# Nanobody variants against a bacterial EthD domain-containing protein

The site on this bacterial EthD domain-containing protein posed a problem of mixed chemistry. Its helices and loops placed aromatic and aliphatic side chains among charged ones, so a binder had to cover greasy surface without stranding polar groups away from water.

Target sequence: MDVRDFVDYYENKHVPFICSLAPVPAVYKRSYLKRGDALNMEDAAIGFDVVTETVFPDRAALQAWLGKIFAPGTRERVFADEEKFLDRSRYWAYVVEERVTSESCR

Starting nanobody (VHH): QLQLVESGGGLVQAGGSMRLSCAASGSIINYIVGWHRQAPGKQRELVAAILGENPSYLDSVKGRFTISRDNTKNTVYLQMNSLKVEDTAVYYCARSLINRMEFDYWGQGTQVTVSS

The two are predicted to dock like this:
């Protein structure tokens, strides 16, 4: 699958499907790498084309969302959809602790 | 290393009830725990899962089965009510470390047989 088909599927098929399964997170965004851009520090070893971010008010909200997306029966449908455009061998997911510089620090 | 041990299976008449237990050797509070079943000649299927305080169920068992856990005992339960012959299977407890319900540790299984 070329990058245009990948982006098209993710945006026009996968995202609407996920949103049909559970309330949309406060943030649900995809950041696609612009490979070959003159401002990049390119590394051919980087094996992903997108970073997907979801943001929730707390851990309980994240757990509730995961429970809807991956409920029995629904889980199998989500995995089947991902097989159409994702390489599962190059899929990573992390819960992160975010630190943001305050504007008052300036 | 985490170990999962199922218990509580056996023979029960249709319409009856049974409670399965899954005892873990360590804390399960941050894991997704799921009950799967496999009938002879059938594929293994996830029937119930619990993440935090959020249970979820396969449609065919919804309203009849209840998954719960006791974090002080590191134990997950599956209460099965209004049992049907088609619920006959080996029931497996499993854990997923990954937030995508991909189960990586499995118990040995416990046989549930529902007779008419």
């Amino acid at each position: 699958m070329d990058v245009r088909d990948f982006v098209d599927y993710y945006e026009n098929k996968h995202v609407p499907f996920i949103c049909s399964l559970a309330p949309v997170p406060a943030v649900y965004k995809r950041s696609y790498l612009k490979r070959g851009d003159a401002l990049n520090m390119e590394d051919a070893a980087i094996g992903f084309d997108v970073v997907t971010e979801t943001v929730f008010p707390d851990r309980a909200a994240l757990q509730a969302w995961l429970g809807k997306i991956f409920a029995p029966g629904t889980r199998e449908r989500v995995f089947a959809d991902e097989e159409k455009f994702l390489d599962r061998s190059r899929y990573w997911a992390y819960v992160v602790e975010e630190r943001v510089t305050s504007e008052s620090c300036r | 290393q985490l170990q999962l041990v199922e218990s509580g299976g056996g023979l029960v008449q249709a319409g009856g009830s049974m409670r399965l237990s899954c005892a873990a050797s360590g804390s399960i509070i941050n894991y997704i725990v799921g009950w799967h079943r496999q009938a002879p000649g059938k594929q293994r299927e996830l029937v119930a899962a619990i993440l935090g305080e959020n249970p979820s169920y396969l449609d065919s068992v919804k309203g009849r089965f209840t998954i719960s856990r006791d974090n002080t005992k590191n134990t997950v339960y599956l209460q099965m009510n209004s049992l049907k012959v088609e619920d006959t299977a080996v029931y497996y407890c499993a854990r997923s470390l990954i937030n995508r319900m991909e189960f990586d540790y499995w118990g040995q299984g416990t046989q549930v047989t529902v007779s008419s």

All structures and effects described here were computed, and none was measured. Numbering runs sequentially along each chain and follows no antibody scheme. Each variant was built on and compared with the reference, the best design up to that point.

## F103D

What F103D produced was tighter predicted binding. Phe103, in the binder's CDR3, had made no lasting contact with the target, whereas Asp103 formed a salt bridge with target Arg75. The charge pairing probably outweighed the loss of packing between binder Glu102 and target Phe79. This variant became the reference.

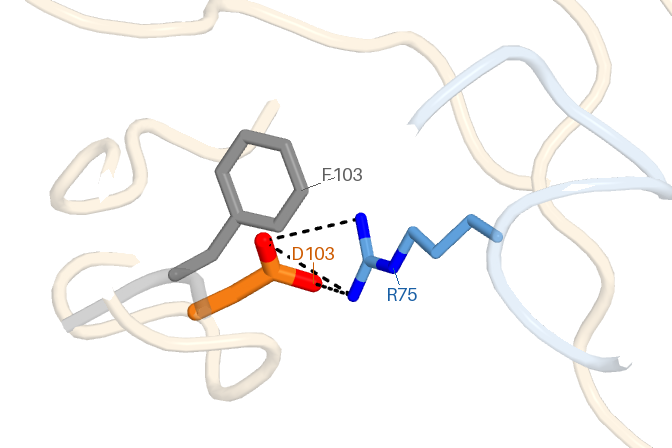
F103D beside target Arg75, with the old side chain in gray, the new one in orange and the target in blue. Dashes in these pictures mark polar contacts in a single prediction; the description keeps to bonds found in a majority of the models.

## I32F

Modelling of I32F indicated improved binding. In CDR1, Ile32 had not engaged the target steadily, but Phe32 lay against target Phe70 and Arg75. A flat ring reaches farther than isoleucine and suits both aromatic and arginine neighbours, which may explain the gain. Target Arg75 meanwhile lost its contact with binder Leu46 and its salt bridge to Asp103. I32F joined F103D in the reference.

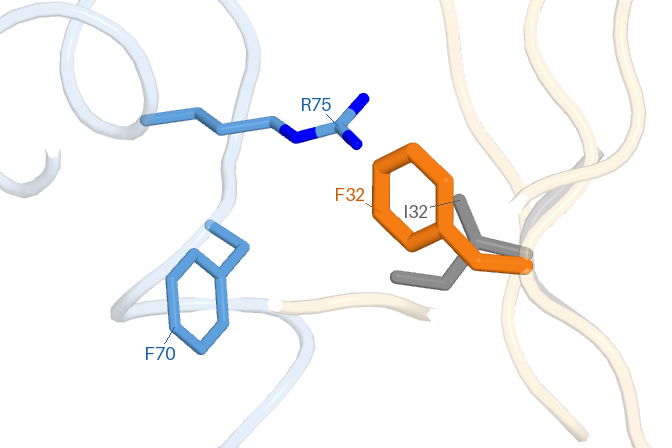
I32F with target Phe70 and Arg75.

## G52D

G52D was predicted to weaken the interaction greatly. Gly52 in CDR2 had only grazed target Gln63, while Asp52 packed against it and formed a hydrogen bond. Binder Arg100 and Asp103 gained polar contacts with target Arg75, and Met101 reached target Glu83, although binder Asn99 left target Tyr91. These mostly added contacts did not explain the drop, and the mutation was not kept.

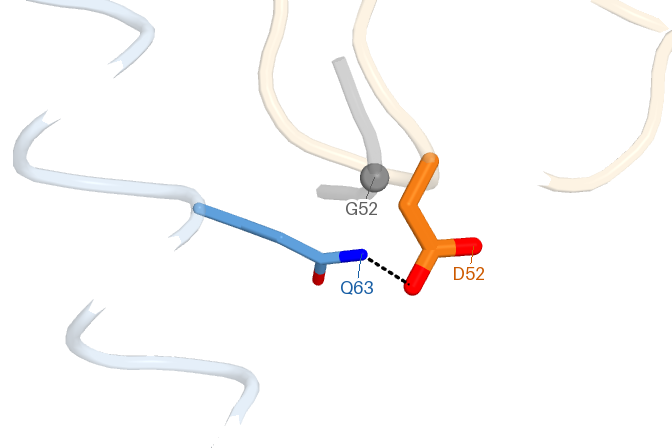
G52D with target Gln63.

## A49W/M101H

For A49W/M101H, the result was a large loss of predicted binding relative to the reference. Ala49 in CDR2 had just brushed target Pro72. Trp49 spread over target Gly67, Phe70, Ala71 and Pro72 and hydrogen-bonded to the Phe70 backbone. In CDR3, His101 kept methionine's contact with target Phe79 and added target Arg88. The indole may have crowded the interface, or the more polar histidine may have suited Phe79 poorly, but the effects could not be separated. Neither mutation was retained.

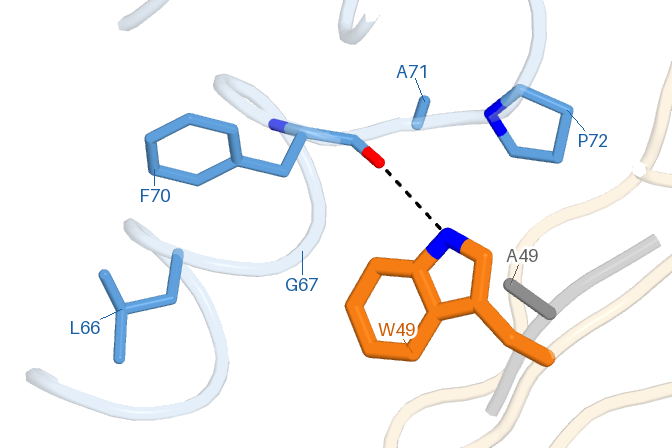
A49W with target Leu66, Gly67, Phe70, Ala71 and Pro72.

## A49I

A49I produced much weaker modelled binding. Ile49 pressed on target Pro72, which alanine had scarcely reached. Binder Leu46 and Asp103 recovered their contacts with target Arg75, but Phe32 lost its own, and binder Asn99 came off target Tyr91. Extra bulk at position 49 probably shifted how the nanobody sat, a reading that also fitted the tryptophan variant. The reference kept Ala49.

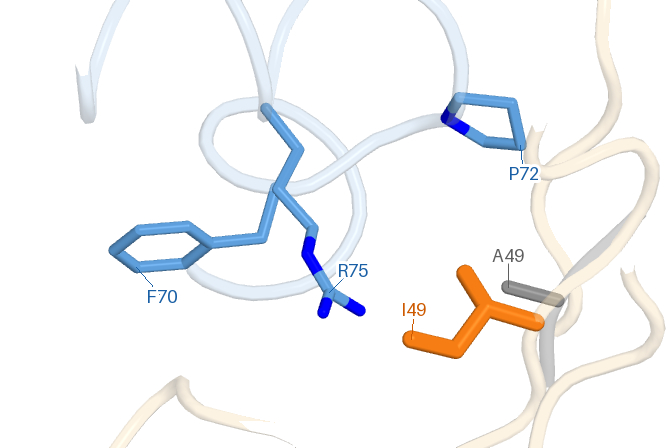
A49I with target Phe70, Pro72 and Arg75.

## S56Y/L58Y

The prediction for S56Y/L58Y was severely impaired binding. In CDR2, Ser56 had rested on target Ala71 and Leu58 on target Pro72. The tyrosines kept these partners and extended to target Gly67 and Gly73, respectively. Elsewhere, binder Phe32, Asn54 and Asn99 parted from target Arg75, Ala64 and Tyr91, in that order. Large rings against this stretch of small residues may have propped the surfaces apart, though neither mutation could be blamed alone. Both were dropped.

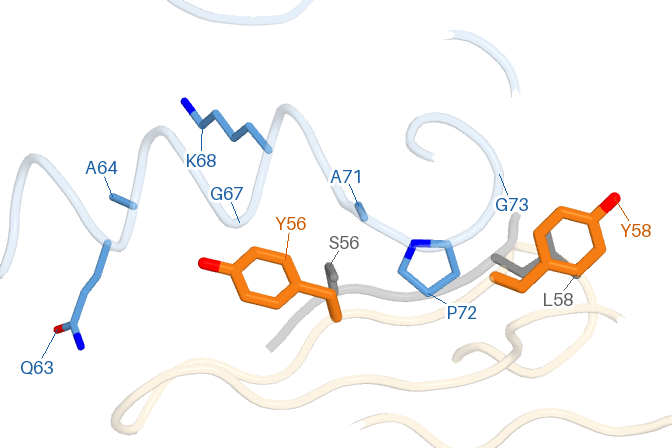
S56Y/L58Y with target residues including Gly67, Ala71, Pro72 and Gly73.

## F32Y/L58D

F32Y/L58D left the predicted strength of the interaction about where it was. Tyr32 preserved the ring's packing against target Phe70 and Arg75 and added a hydrogen bond to the Phe70 backbone. Asp58 gave up leucine's hydrophobic contact and only skimmed target Pro72 and Gly73. A gain at one position may have offset a loss at the other, or both may have mattered little. The reference was unchanged.

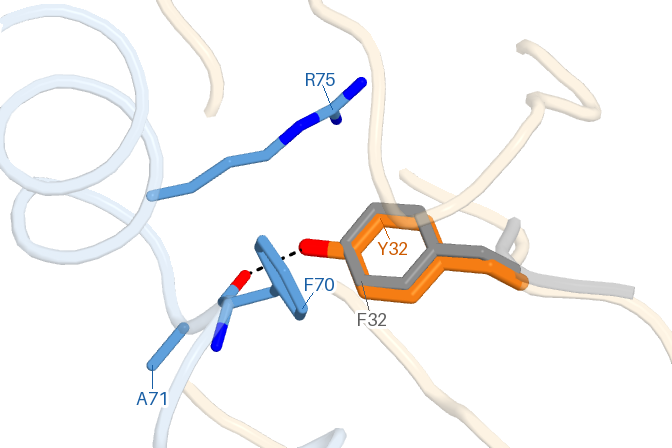
F32Y with target Phe70, Ala71 and Arg75.

## G52N

Computed binding for G52N fell far below that of the reference. Like aspartate, Asn52 turned glycine's glancing contact with target Gln63 into packing and a hydrogen bond, and binder Asn99 again lost target Tyr91. Since a neutral side chain also fared badly, charge was unlikely to be the main cause. CDR2 more plausibly depended on the small size or backbone freedom of Gly52, which stayed.

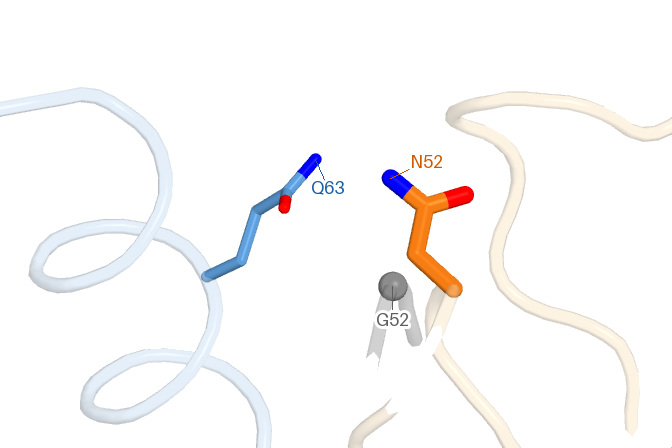
G52N with target Gln63.

## Y57W

What Y57W yielded was weaker predicted binding. Both tyrosine and tryptophan at this CDR2 position made only marginal contact with target Pro72. Binder Arg100 gained a backbone hydrogen bond to target Arg75, while binder Asn99 lost its packing against target Tyr91. The contacts offered no clear explanation, and Tyr57 was retained.

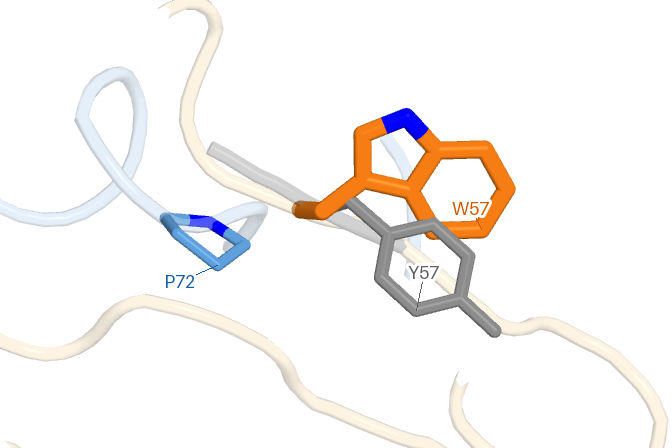
Y57W with target Pro72.

## F32Y/N99Y

Modelling of F32Y/N99Y returned improved binding. In the reference, Asn99 of CDR3 had touched target Phe70 and Tyr91. Tyr99 covered these along with target Leu66 and Ala93, a largely hydrophobic patch well suited to an aromatic ring. Tyr32 exchanged phenylalanine's packing against target Phe70 and Arg75 for a hydrogen bond to the Phe70 backbone. The broader coverage at position 99 was a plausible source of the gain, but neither mutation was tested alone. Both entered the reference.

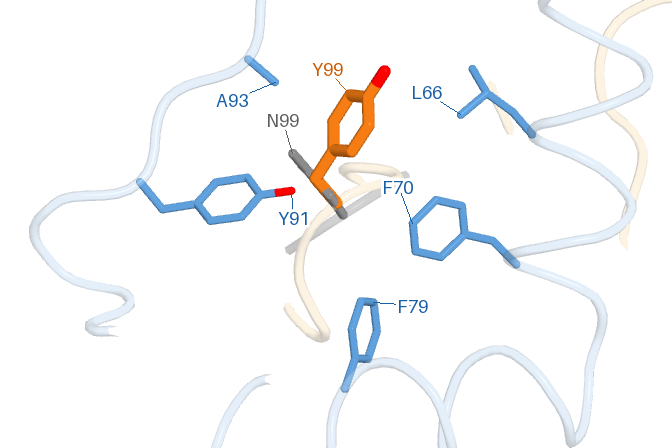
N99Y with target Leu66, Phe70, Phe79, Tyr91 and Ala93.

## Y99W

Y99W made little difference to the predicted strength of the interaction. Trp99 still lay on target Leu66, Phe70 and Ala93 but no longer on Tyr91, whose backbone also lost its hydrogen bond from binder Arg100. The patch appeared to accept either large aromatic, with the wider indole perhaps making up for the missing contacts. Tyr99 remained in the reference.

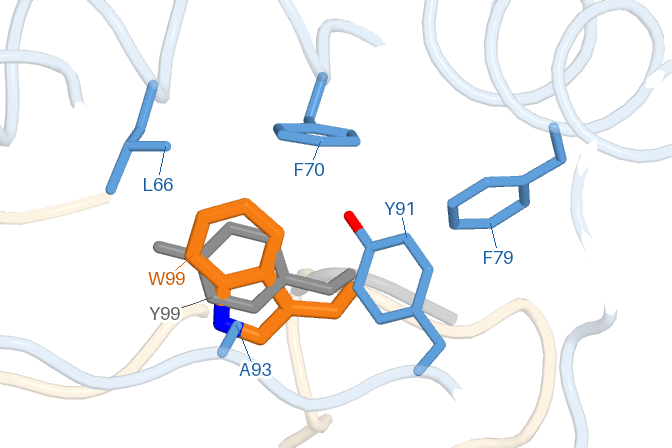
Y99W with target Leu66, Phe70, Phe79, Tyr91 and Ala93.

## S56N

For S56N, predicted binding was on a par with the reference. Asn56 kept serine's contact with target Ala71 and added a hydrogen bond to the backbone of target Gly67. Such a bond may do little more than replace one to water, which would account for the even result. The mutation was not carried forward.

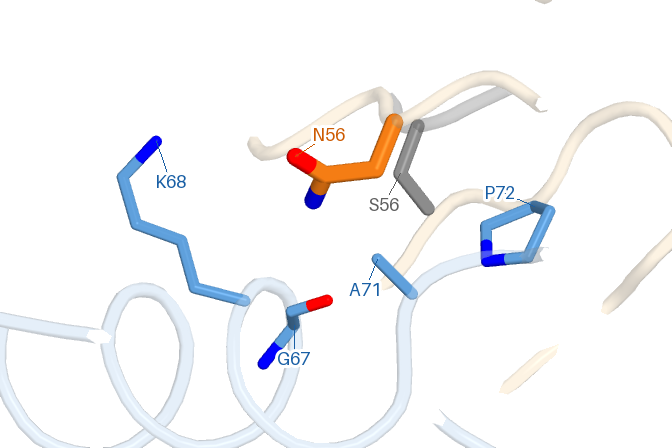
S56N with target Gly67, Lys68, Ala71 and Pro72.

## N30P/R100D

N30P/R100D produced weaker computed binding. Asn30 in CDR1 had lightly touched target Arg59 and Gln63, and Pro30 made no stable contact. Arg100 in CDR3 had hydrogen-bonded to the backbones of target Arg88 and Tyr91 and, through its own backbone, to target Arg75. Asp100 merely brushed target Arg75, Phe79 and Arg88.

Although its charge complemented the target's arginines, aspartate was probably too short to rebuild that network. Proline may also have altered CDR1, so the cause remained uncertain. New hydrogen bonds from binder Tyr31 and Tyr99 to target Gln63 and Arg88, respectively, did not make up the difference, and the pair was discarded.

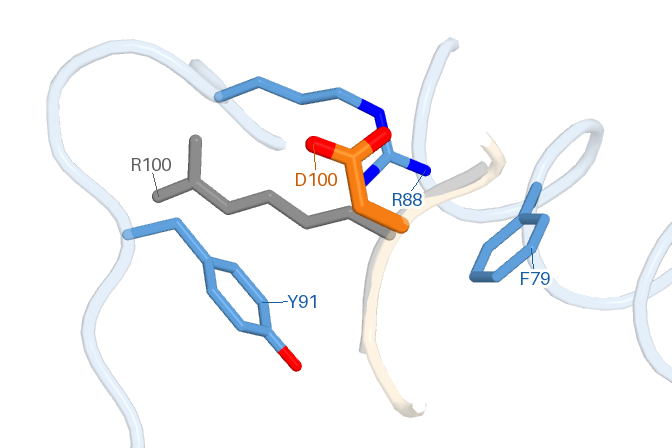
R100D with target Phe79, Arg88 and Tyr91.

## Y32V

The prediction for Y32V was sharply impaired binding. Tyr32 had hydrogen-bonded to the backbone of target Phe70, whereas Val32 found no steady partner. Binder Ala49 also slipped off target Pro72, while framework Leu46 picked up target Arg75. This single mutation isolated the importance of position 32, where a short, branched side chain apparently could not span the gap. Tyr32 was kept.

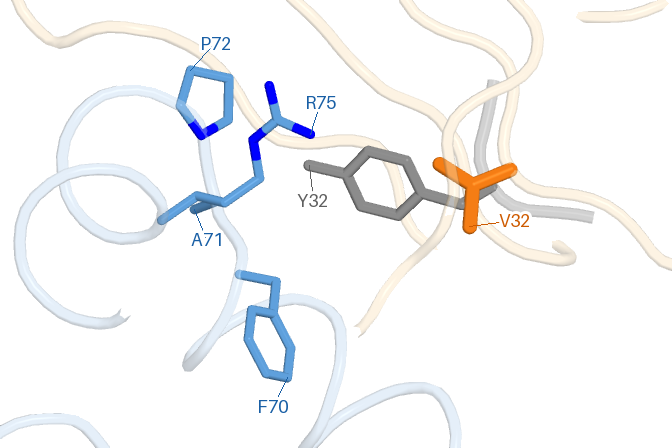
Y32V with target Phe70, Ala71, Pro72 and Arg75.

## Y32I/D103N

Y32I/D103N greatly weakened the modelled interaction. Ile32 lost tyrosine's hydrogen bond and hardly reached target Phe70. Asp103 had formed a salt bridge with target Arg75 in this reference, and neutral Asn103 made no lasting contact. Binder Asn30 and Tyr99 gained hydrogen bonds to target Arg59 and Arg88, respectively. Earlier variants suggested that both mutations could have contributed to the drop, in unknown shares. Neither was adopted.

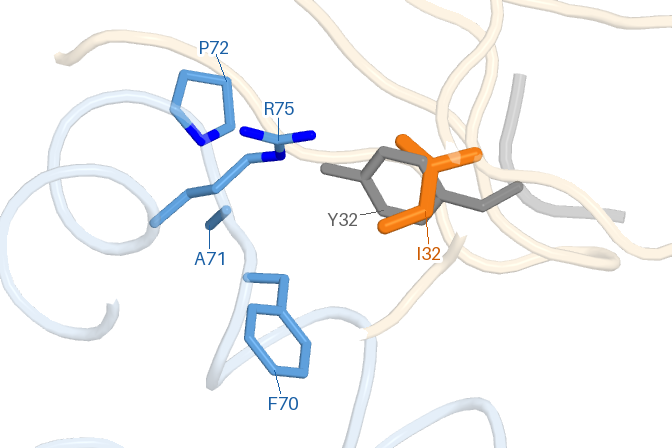
Y32I with target Phe70, Ala71, Pro72 and Arg75.

## Y32W/Y99I

For Y32W/Y99I, the result was a large loss of predicted binding against the reference. Trp32 lacked tyrosine's hydrogen bond and only grazed target Phe70 and Arg75. Ile99 held on to target Tyr91 and Ala93 but lost Leu66 and Phe70, and neighbouring binder Arg100 lost its bonds to the backbones of target Arg88 and Tyr91. Tryptophan may have been too bulky, isoleucine too small, or both. The reference stood.

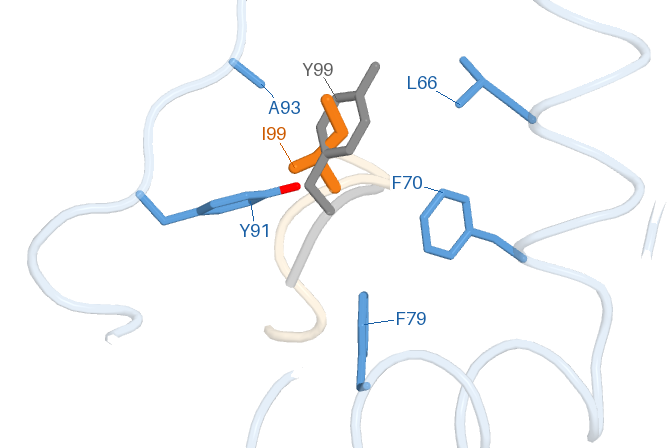
Y99I with target Leu66, Phe70, Phe79, Tyr91 and Ala93.

## I32Y/N99Y/F103D and what the predictions favored

The best design overall differed from the start by I32Y/N99Y/F103D. It was predicted to bind far better than the starting nanobody, and its interface was modelled with confidence.

Final sequence: QLQLVESGGGLVQAGGSMRLSCAASGSIINYYVGWHRQAPGKQRELVAAILGENPSYLDSVKGRFTISRDNTKNTVYLQMNSLKVEDTAVYYCARSLIYRMEDDYWGQGTQVTVSS

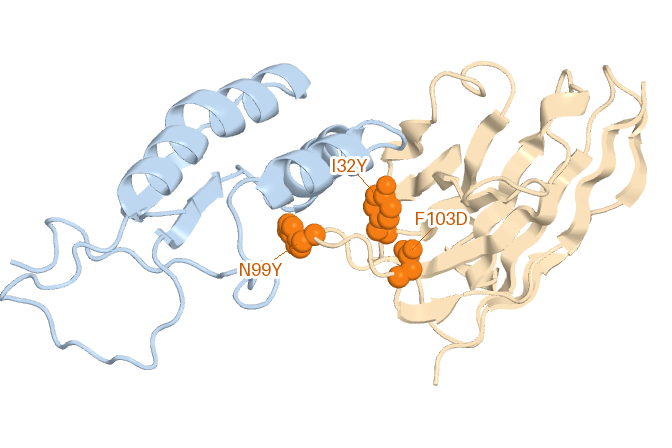
The whole final complex, with the target in pale blue, the binder in pale orange and the side chains changed by I32Y/N99Y/F103D as orange spheres.

The predictions favored aromatic side chains around target Phe70. At binder position 32 this meant phenylalanine or tyrosine, the latter able to bond to the target backbone. At position 99 it meant tyrosine or tryptophan, lying across target Leu66, Phe70 and Ala93. Binder Ile98 shared that patch, and Met101 covered target Phe79. The favored polar contacts came from an acid at position 103, paired with target Arg75, and from the long arginine at position 100, which reached the backbones of target Arg88 and Tyr91.

Along CDR2, the predictions favored modest size: alanine at 49, glycine at 52 and serine or asparagine at 56. Binder Leu51 packed against target Gln63 and Leu66, while Leu58 and framework Leu46 met target Pro72.

The clearest things to avoid were added bulk at binder position 49, aspartate or asparagine at 52, tryptophan at 57 and short branched residues at 32. Tyrosines at 56 and 58, tryptophan at 32, isoleucine at 99 and aspartate at 100 were disfavored less certainly, having appeared only in double mutants.